Engineer: An aspartate sits in a loop just ahead of a helix, amid an acidic patch on our target, 50S ribosomal protein L23 from Opisthokonta. The binder is a nanobody, numbered sequentially along its chain rather than by an antibody scheme.

The target sequence is: MDAYKIIETPIASETAIKKVEDGNTLVFQVSLKANKHQIKAAVKELYEVDVEKINTLIRPNGTKKAYIRLTADHDALDVANRIGYV

The starting nanobody is: EVQLVESGGGVVQPGGSLRLSCAASGSGIEVGYMYWYRQAAGIERELIATIKPDGSTRYVDSVKGRFTISRDNSENTMYLQMNSLRAEDTGLYYCAARITRRGRRRTYWGQGTLVTVSS

Modelled complex:
Amino acid sequence: MDAYKIIETPIASETAIKKVEDGNTLVFQVSLKANKHQIKAAVKELYEVDVEKINTLIRPNGTKKAYIRLTADHDALDVANRIGYV
Amino acid sequence: EVQLVESGGGVVQPGGSLRLSCAASGSGIEVGYMYWYRQAAGIERELIATIKPDGSTRYVDSVKGRFTISRDNSENTMYLQMNSLRAEDTGLYYCAARITRRGRRRTYWGQGTLVTVSS
Repeated sequence: MDAYKIIETPIASETAIKKVEDGNTLVFQVSLKANKHQIKAAVKELYEVDVEKINTLIRPNGTKKAYIRLTADHDALDVANRIGYV
Repeated sequence: EVQLVESGGGVVQPGGSLRLSCAASGSGIEVGYMYWYRQAAGIERELIATIKPDGSTRYVDSVKGRFTISRDNSENTMYLQMNSLRAEDTGLYYCAARITRRGRRRTYWGQGTLVTVSS
């Protein structure tokens, strides 16, 4: 699986940053064709973390946003720091 | 209530060393990942080091090999040993910790401790 074809770009809005800090949750733009299983696998491959829950939605501009909550033994703030969006 | 308190900042000559401490206190807390950040005047605060509860660490390139982060889980305290200090290391050093209390994990910040590297 090409994880970078699934996980496209981090979303670094103010509300997304609050999700990282308060919700242990990463926010990405993902492939429109990606399902939650594919997103979970891609996140584990790219960032070596386990995922507890994924919610997705389609933004008004037609792109797919994913909210990816990590399991308690991982810290979304640590991942966000590694990828440079906080 | 939960508090993080930094200490150990001061004035030091280039090439010198300092050891910073950050103690977390509070009833019923479980301290997770801990972080050191620094902020130089006029610059955004930057993460410089991370330590997990198991003791594993990560550093940014600018401090790698010179700074060592460590922790004592029995005292909920982390440390930053800073060696070979340079003028560009001058700034306000903050600790942050991800702390769980009553089943809720939140980020707590210390007040900062000032490090000045000057001849």

How does the nanobody meet that aspartate?

Analyst: Every structure and binding outcome here is predicted by a model rather than measured. The aspartate is target D75. Binder Y33 in CDR1 rests against it, Y35 hydrogen-bonds to it, and R98 in CDR3 forms a salt bridge with it. Around them, binder R58 pairs with target D78, binder L47 lies against target N81, and binder R105 hydrogen-bonds to the target backbone at A72 and H74.

Engineer: The first trial swaps a binder residue in CDR2. What's the effect of T57A on binding?

Analyst: Positive, by prediction. Neither threonine nor alanine holds a steady contact with the target, but CDR3 gains salt bridges from R98 to target E21 and from R105 to target D75, plus a hydrogen bond from T107 to target E21. The effect seems indirect, and the contacts don't show its route. T57A is carried forward.

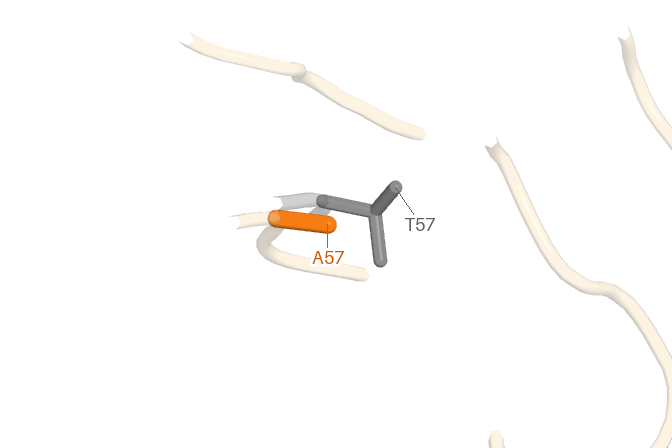
T57A, with the old side chain gray and the new one orange; target residues, blue in close-ups, are too distant to appear here. Throughout, dashed lines are the polar contacts of just the one model drawn; only those that persist from model to model count as bonds in the text.

Engineer: Any binding benefit from Y33P in CDR1?

Analyst: None. It's a large predicted liability. The tyrosine lies against target H74, D75 and D78, and with proline the model finds no reliable placement for the nanobody. Proline removes the aromatic ring and constrains the backbone, and either could matter.

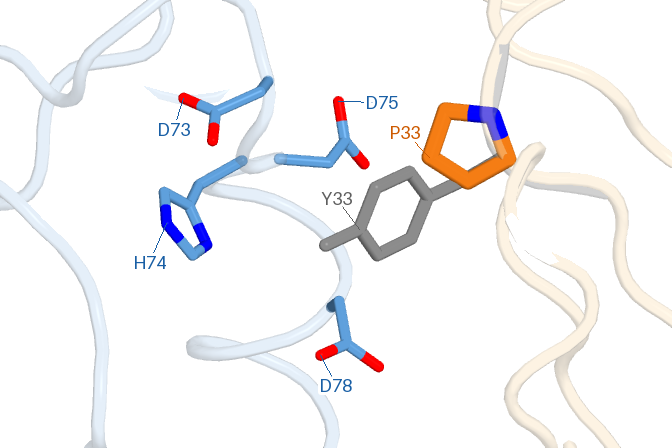
Y33P overlaid on the earlier pose, beside target D73, H74, D75 and D78.

Engineer: Would you expect R105Y in CDR3 to help this binder engage the target?

Analyst: No, it should hinder engagement. The arginine pairs with target D75 and hydrogen-bonds to target N24 and the backbone of A72 and H74. With tyrosine, the binding mode is uncertain. A neutral ring probably cannot replace a charged group that donates several hydrogen bonds.

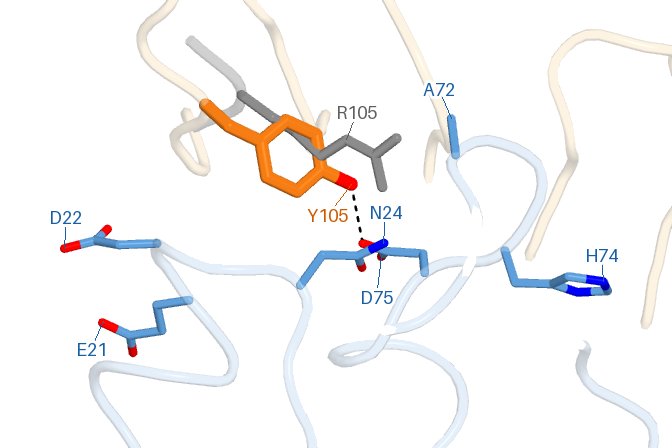
R105Y with target N24, A72, H74 and D75 among its neighbours.

Engineer: Is the T50K variant, changed in CDR2, predicted to be the better binder here?

Analyst: No, predicted far worse. The threonine only grazes target D78, and the lysine variant has no dependable docking. Lysine might seem to suit an aspartate, but it may be too long for the space, or be repelled by nearby target R82.

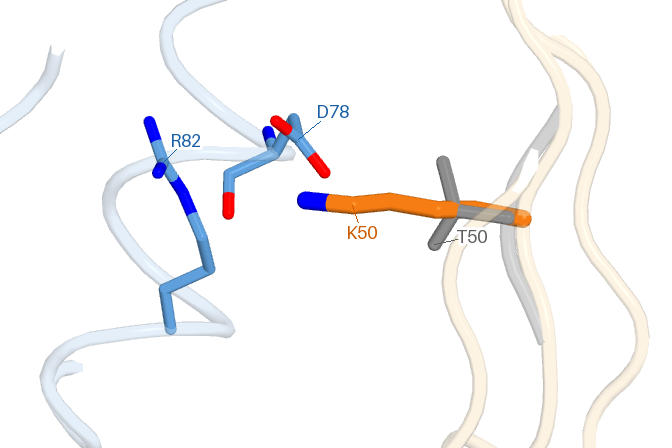
T50K overlaid on the earlier pose, near target D78 and R82.

Engineer: What does R98K in CDR3 do to binding?

Analyst: Negative, and strongly so in the prediction. The arginine forms salt bridges with target E21 and D75, touches L77, and hydrogen-bonds to the backbone of V20 and E21. Lysine keeps the charge yet yields no convincing complex. That suggests the site needs arginine's reach and its flat, branched tip, which can engage several partners at once.

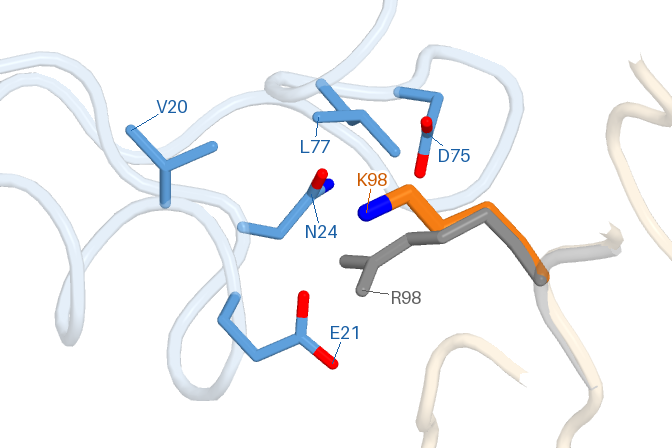
R98K overlaid on the earlier pose, among target V20, E21, N24, D75 and L77.

Engineer: Any binding benefit from T100D, also in CDR3?

Analyst: Yes, a predicted benefit. Neither residue touches the target consistently, and a hydrogen bond from binder Y37 to target N81 is lost, so the contacts don't explain the gain. The best design so far now carries T57A and T100D.

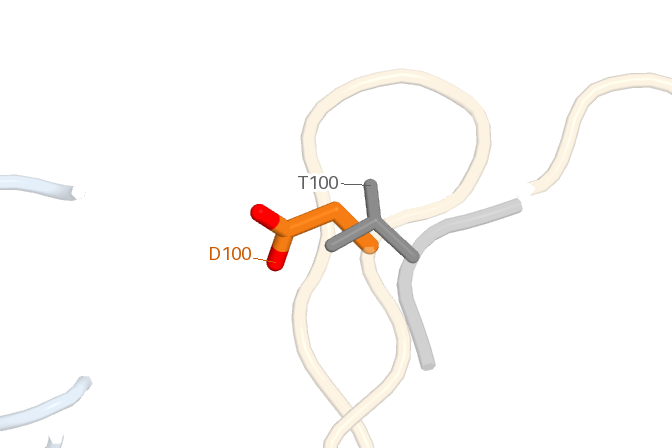
T100D, with no target residue near enough to draw.

Engineer: On that background, would you expect Y33P to help engagement?

Analyst: No, it should hinder it severely. The tyrosine still covers target H74, D75 and D78, and proline again leaves the nanobody without a trustworthy position. The change in CDR3 does not compensate.

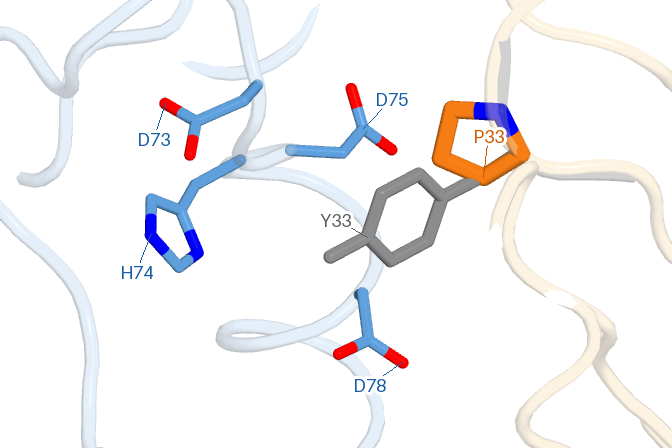
Y33P superimposed on the earlier pose, with target D73, H74, D75 and D78.

Engineer: Is the Y33H variant predicted to be the better binder?

Analyst: No, predicted far worse. Histidine keeps an aromatic ring, but the model cannot settle on a complex. Its smaller, more polar ring probably fails to span target H74, D75 and D78 as tyrosine does.

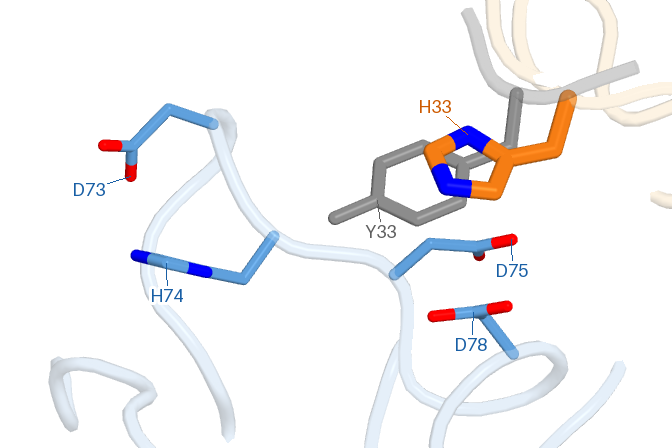
Y33H beside target D73, H74, D75 and D78.

Engineer: What's the effect of T107L in CDR3?

Analyst: Positive, the model predicts. Threonine only brushes target E21 and L77, whereas leucine nestles against both and its backbone hydrogen-bonds to that of E21. The larger nonpolar side chain plausibly suits L77 and the carbon stem of E21.

Other contacts shift too. Binder Y37 regains its hydrogen bond to target N81. Binder R98 trades its packing against target E21 and L77 for packing and a hydrogen bond with N24, and binder R105 loses its bond to the backbone of target A72. T107L joins the best design so far.

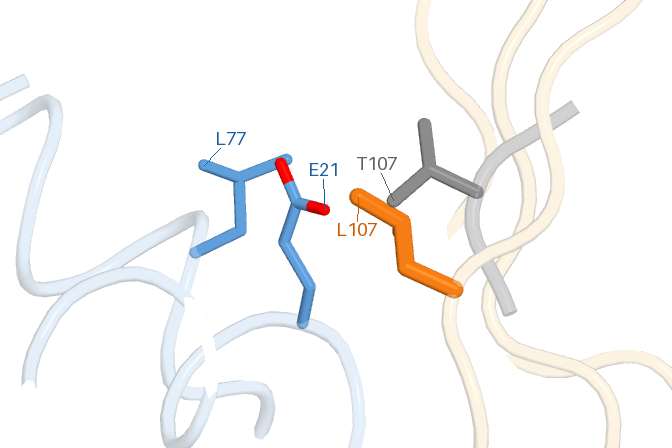
T107L beside target E21 and L77.

Engineer: Does Y33R bring any binding benefit?

Analyst: None. It's predicted to be a serious liability. The ring's contacts with target H74, D75 and D78 give way to an unresolved binding mode. Although arginine complements the aspartates in charge, this position appears to depend more on shape.

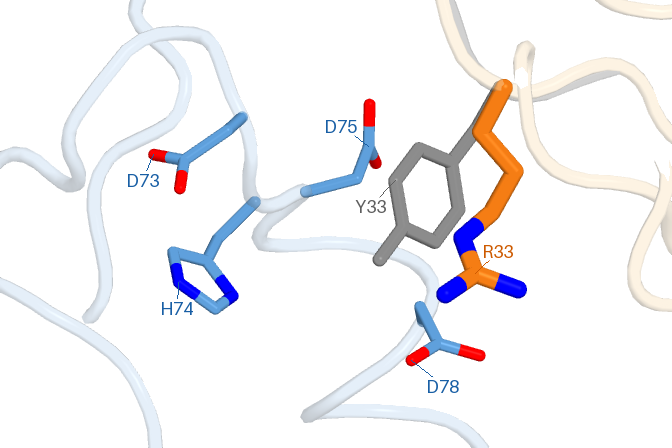
Y33R overlaid on the earlier pose, near target D73, H74, D75 and D78.

Engineer: Would you expect R105V to help the nanobody engage?

Analyst: No, it should hinder engagement greatly. In the best design so far, R105 has different partners: it forms a salt bridge with target E52, hydrogen-bonds to the backbone of L70 and leans on A72, despite the like charge of target R69 nearby. Valine gives no reliable complex. Like tyrosine earlier, it lacks the long, positively charged side chain that seems useful in either arrangement.

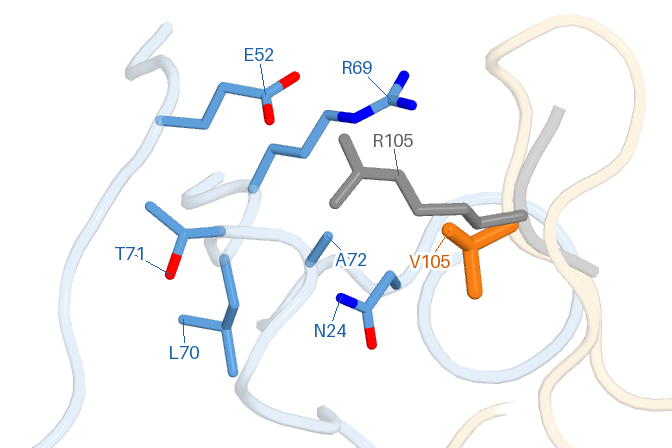
R105V overlaid on the earlier pose, with target E52, R69, L70 and A72 among those drawn.

Engineer: With L107 in place, is the Y33P variant predicted to be the better binder?

Analyst: No, predicted far worse again. The nanobody has no credible docking once the ring against target H74, D75 and D78 is gone. The added packing in CDR3 apparently cannot stand in for this part of CDR1.

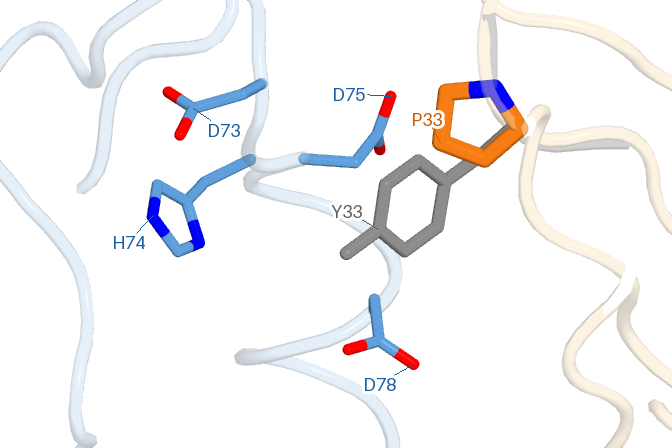
Y33P laid onto the earlier pose, alongside target D73, H74, D75 and D78.

Engineer: How does Y35W in CDR1 affect binding?

Analyst: Negatively, by a wide predicted margin. Tyrosine hydrogen-bonds to target D75 and the backbone of D78 while resting on L77 and D78. Tryptophan lies against D75 and L77 but makes neither bond, and binder R98 loses its hydrogen bond to target N24. Aromatic bulk alone seems insufficient without tyrosine's hydroxyl.

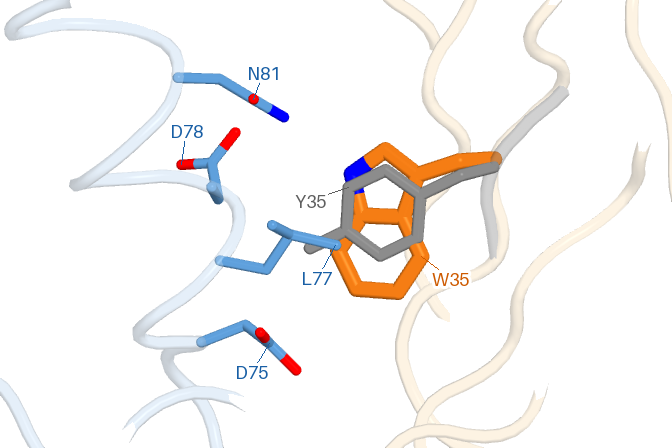
Y35W among target D75, L77, D78 and N81.

Engineer: Any binding benefit from R98N?

Analyst: None. It's a major liability in the prediction. The arginine now links target D75, N24 and the backbone of V20 and E21. Asparagine can hydrogen-bond, but it is neutral and probably too short to bridge them, and the variant's placement is uncertain.

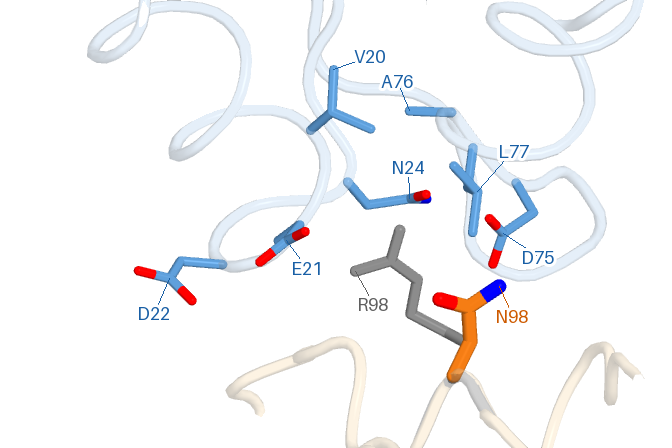
R98N overlaid on the earlier pose, with target residues including V20, E21, N24 and D75.

Engineer: Would you expect R98G to help engagement?

Analyst: No, it should hinder it badly. Glycine has no side chain to pair with target D75 or reach the backbone of V20 and E21, and no dependable complex emerges. Together with lysine and asparagine, it points to a need for both arginine's charge and its geometry.

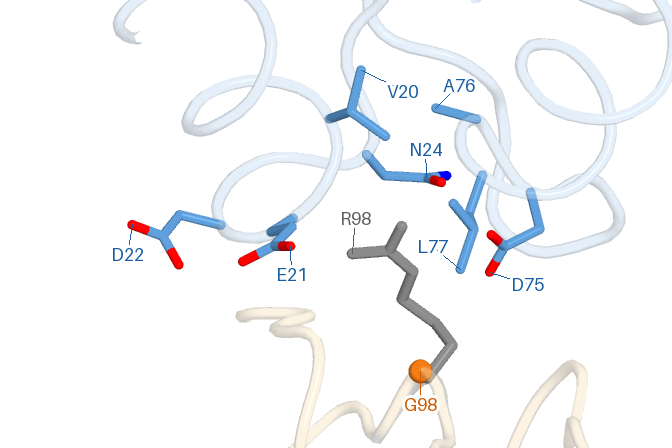
R98G overlaid on the earlier pose, with target residues including V20, E21, N24 and D75.

Engineer: Is the Y35D variant predicted to be the better binder?

Analyst: No, predicted far worse. The model cannot place it with confidence. Aspartate removes the ring that meets target L77 and brings negative charge toward target D75 and D78, so lost packing and repulsion may both contribute.

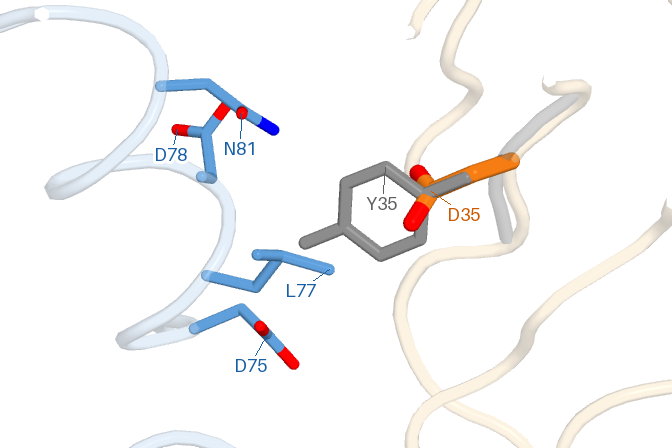
Y35D overlaid on the earlier pose, near target D75, L77, D78 and N81.

Engineer: What's the effect of Y33N?

Analyst: Negative, with a large predicted loss. Asparagine offers a small polar amide where tyrosine spreads across target H74, D75 and D78, and no clear binding mode results. That again suggests the broad ring matters.

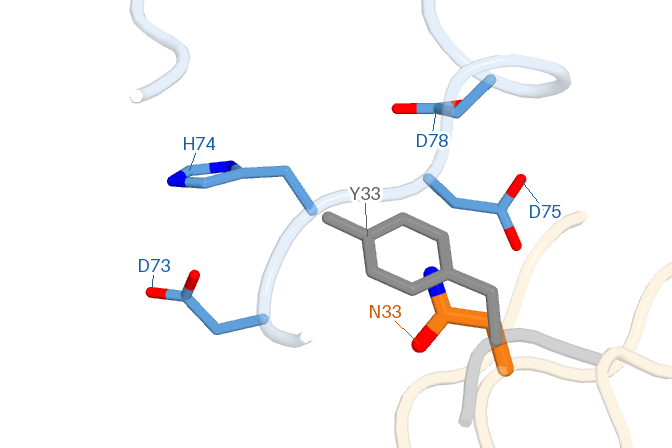
Y33N next to target D73, H74, D75 and D78.

Engineer: Any binding benefit from Y33K?

Analyst: None. It's a heavy predicted liability. Lysine does form a salt bridge with target D78, but gives up tyrosine's contacts with H74 and D75. Meanwhile, binder R58 loses its own salt bridge to target D78. Binder Y35 gains a hydrogen bond to that aspartate while losing those to its backbone and to target D75. The new charge pair seems to come at the expense of the surrounding network.

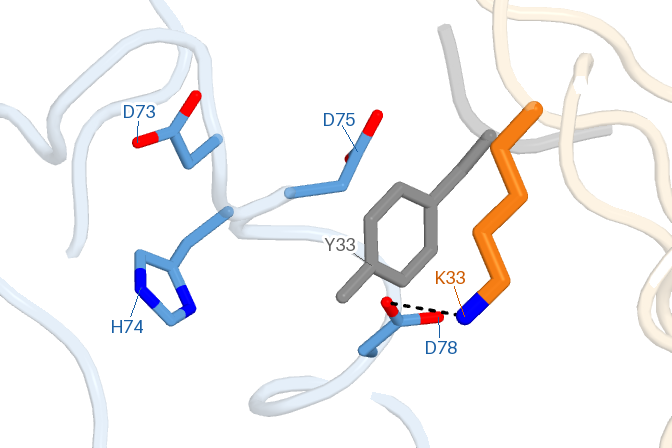
Y33K with target D73, H74, D75 and D78.

Engineer: Would you expect Y35R to help this binder engage the target?

Analyst: No, it should hinder engagement sharply. Tyrosine's hydrogen bonds and packing around target D75, L77 and D78 give way to a complex the model cannot define. With tryptophan and aspartate also faring poorly, the likely requirement is a ring of the proper size with a well-placed hydroxyl.

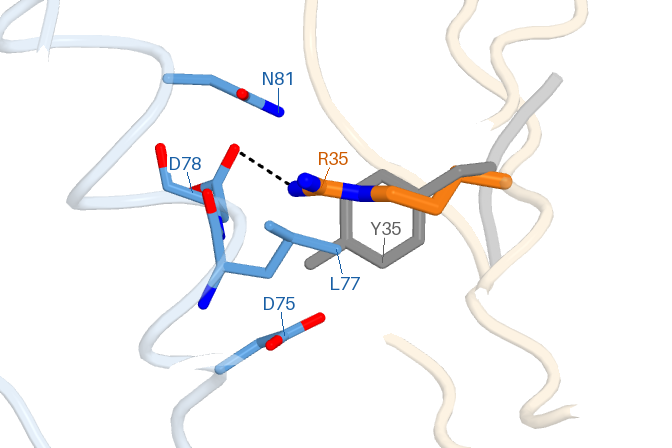
Y35R beside target D75, L77, D78 and N81.

Engineer: Which design comes out best overall?

Analyst: The one carrying T57A, T100D and T107L. It is predicted to bind far better than the starting nanobody, and its interface is modelled with confidence.

Its sequence is: EVQLVESGGGVVQPGGSLRLSCAASGSGIEVGYMYWYRQAAGIERELIATIKPDGSARYVDSVKGRFTISRDNSENTMYLQMNSLRAEDTGLYYCAARIDRRGRRRLYWGQGTLVTVSS

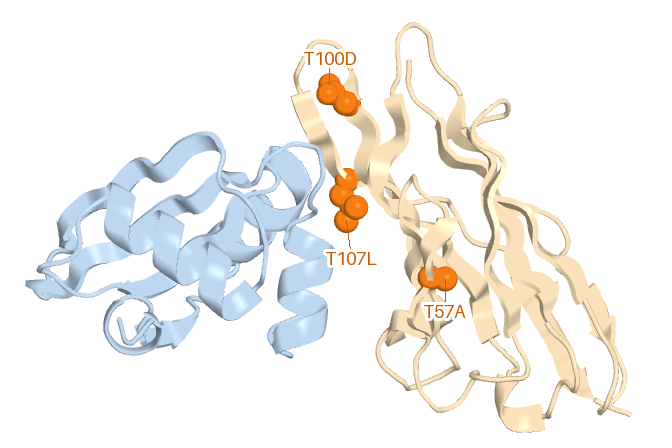
The whole final complex, with the target pale blue, the binder pale orange, and the side chains changed by T57A, T100D and T107L as orange spheres.

Engineer: So what does this target want from a binder?

Analyst: The predictions favor two tyrosines and an arginine gathered around target D75. Binder Y33 supplies a broad ring, Y35 a ring with a hydrogen-bonding hydroxyl, and R98 a charged tip that links D75 to the target backbone at V20 and E21. They also favor arginine at binder position 105, which ends up paired with target E52, and leucine at 107, against target E21 and L77. Alanine at binder position 57 and aspartate at 100 are favored without steady contact, for unclear reasons.

Binder Y37 and L47 meet target N81, and binder R58 and R106 pair with target D78 and D22 respectively, though no trial tests them.

The predictions argue against replacing binder Y33, Y35, R98 or R105, and even similar side chains fare poorly at the first three. They also argue against adding positive charge simply because the patch is acidic: the swaps that do so at binder positions 33, 35 and 50 are all predicted to bind far worse.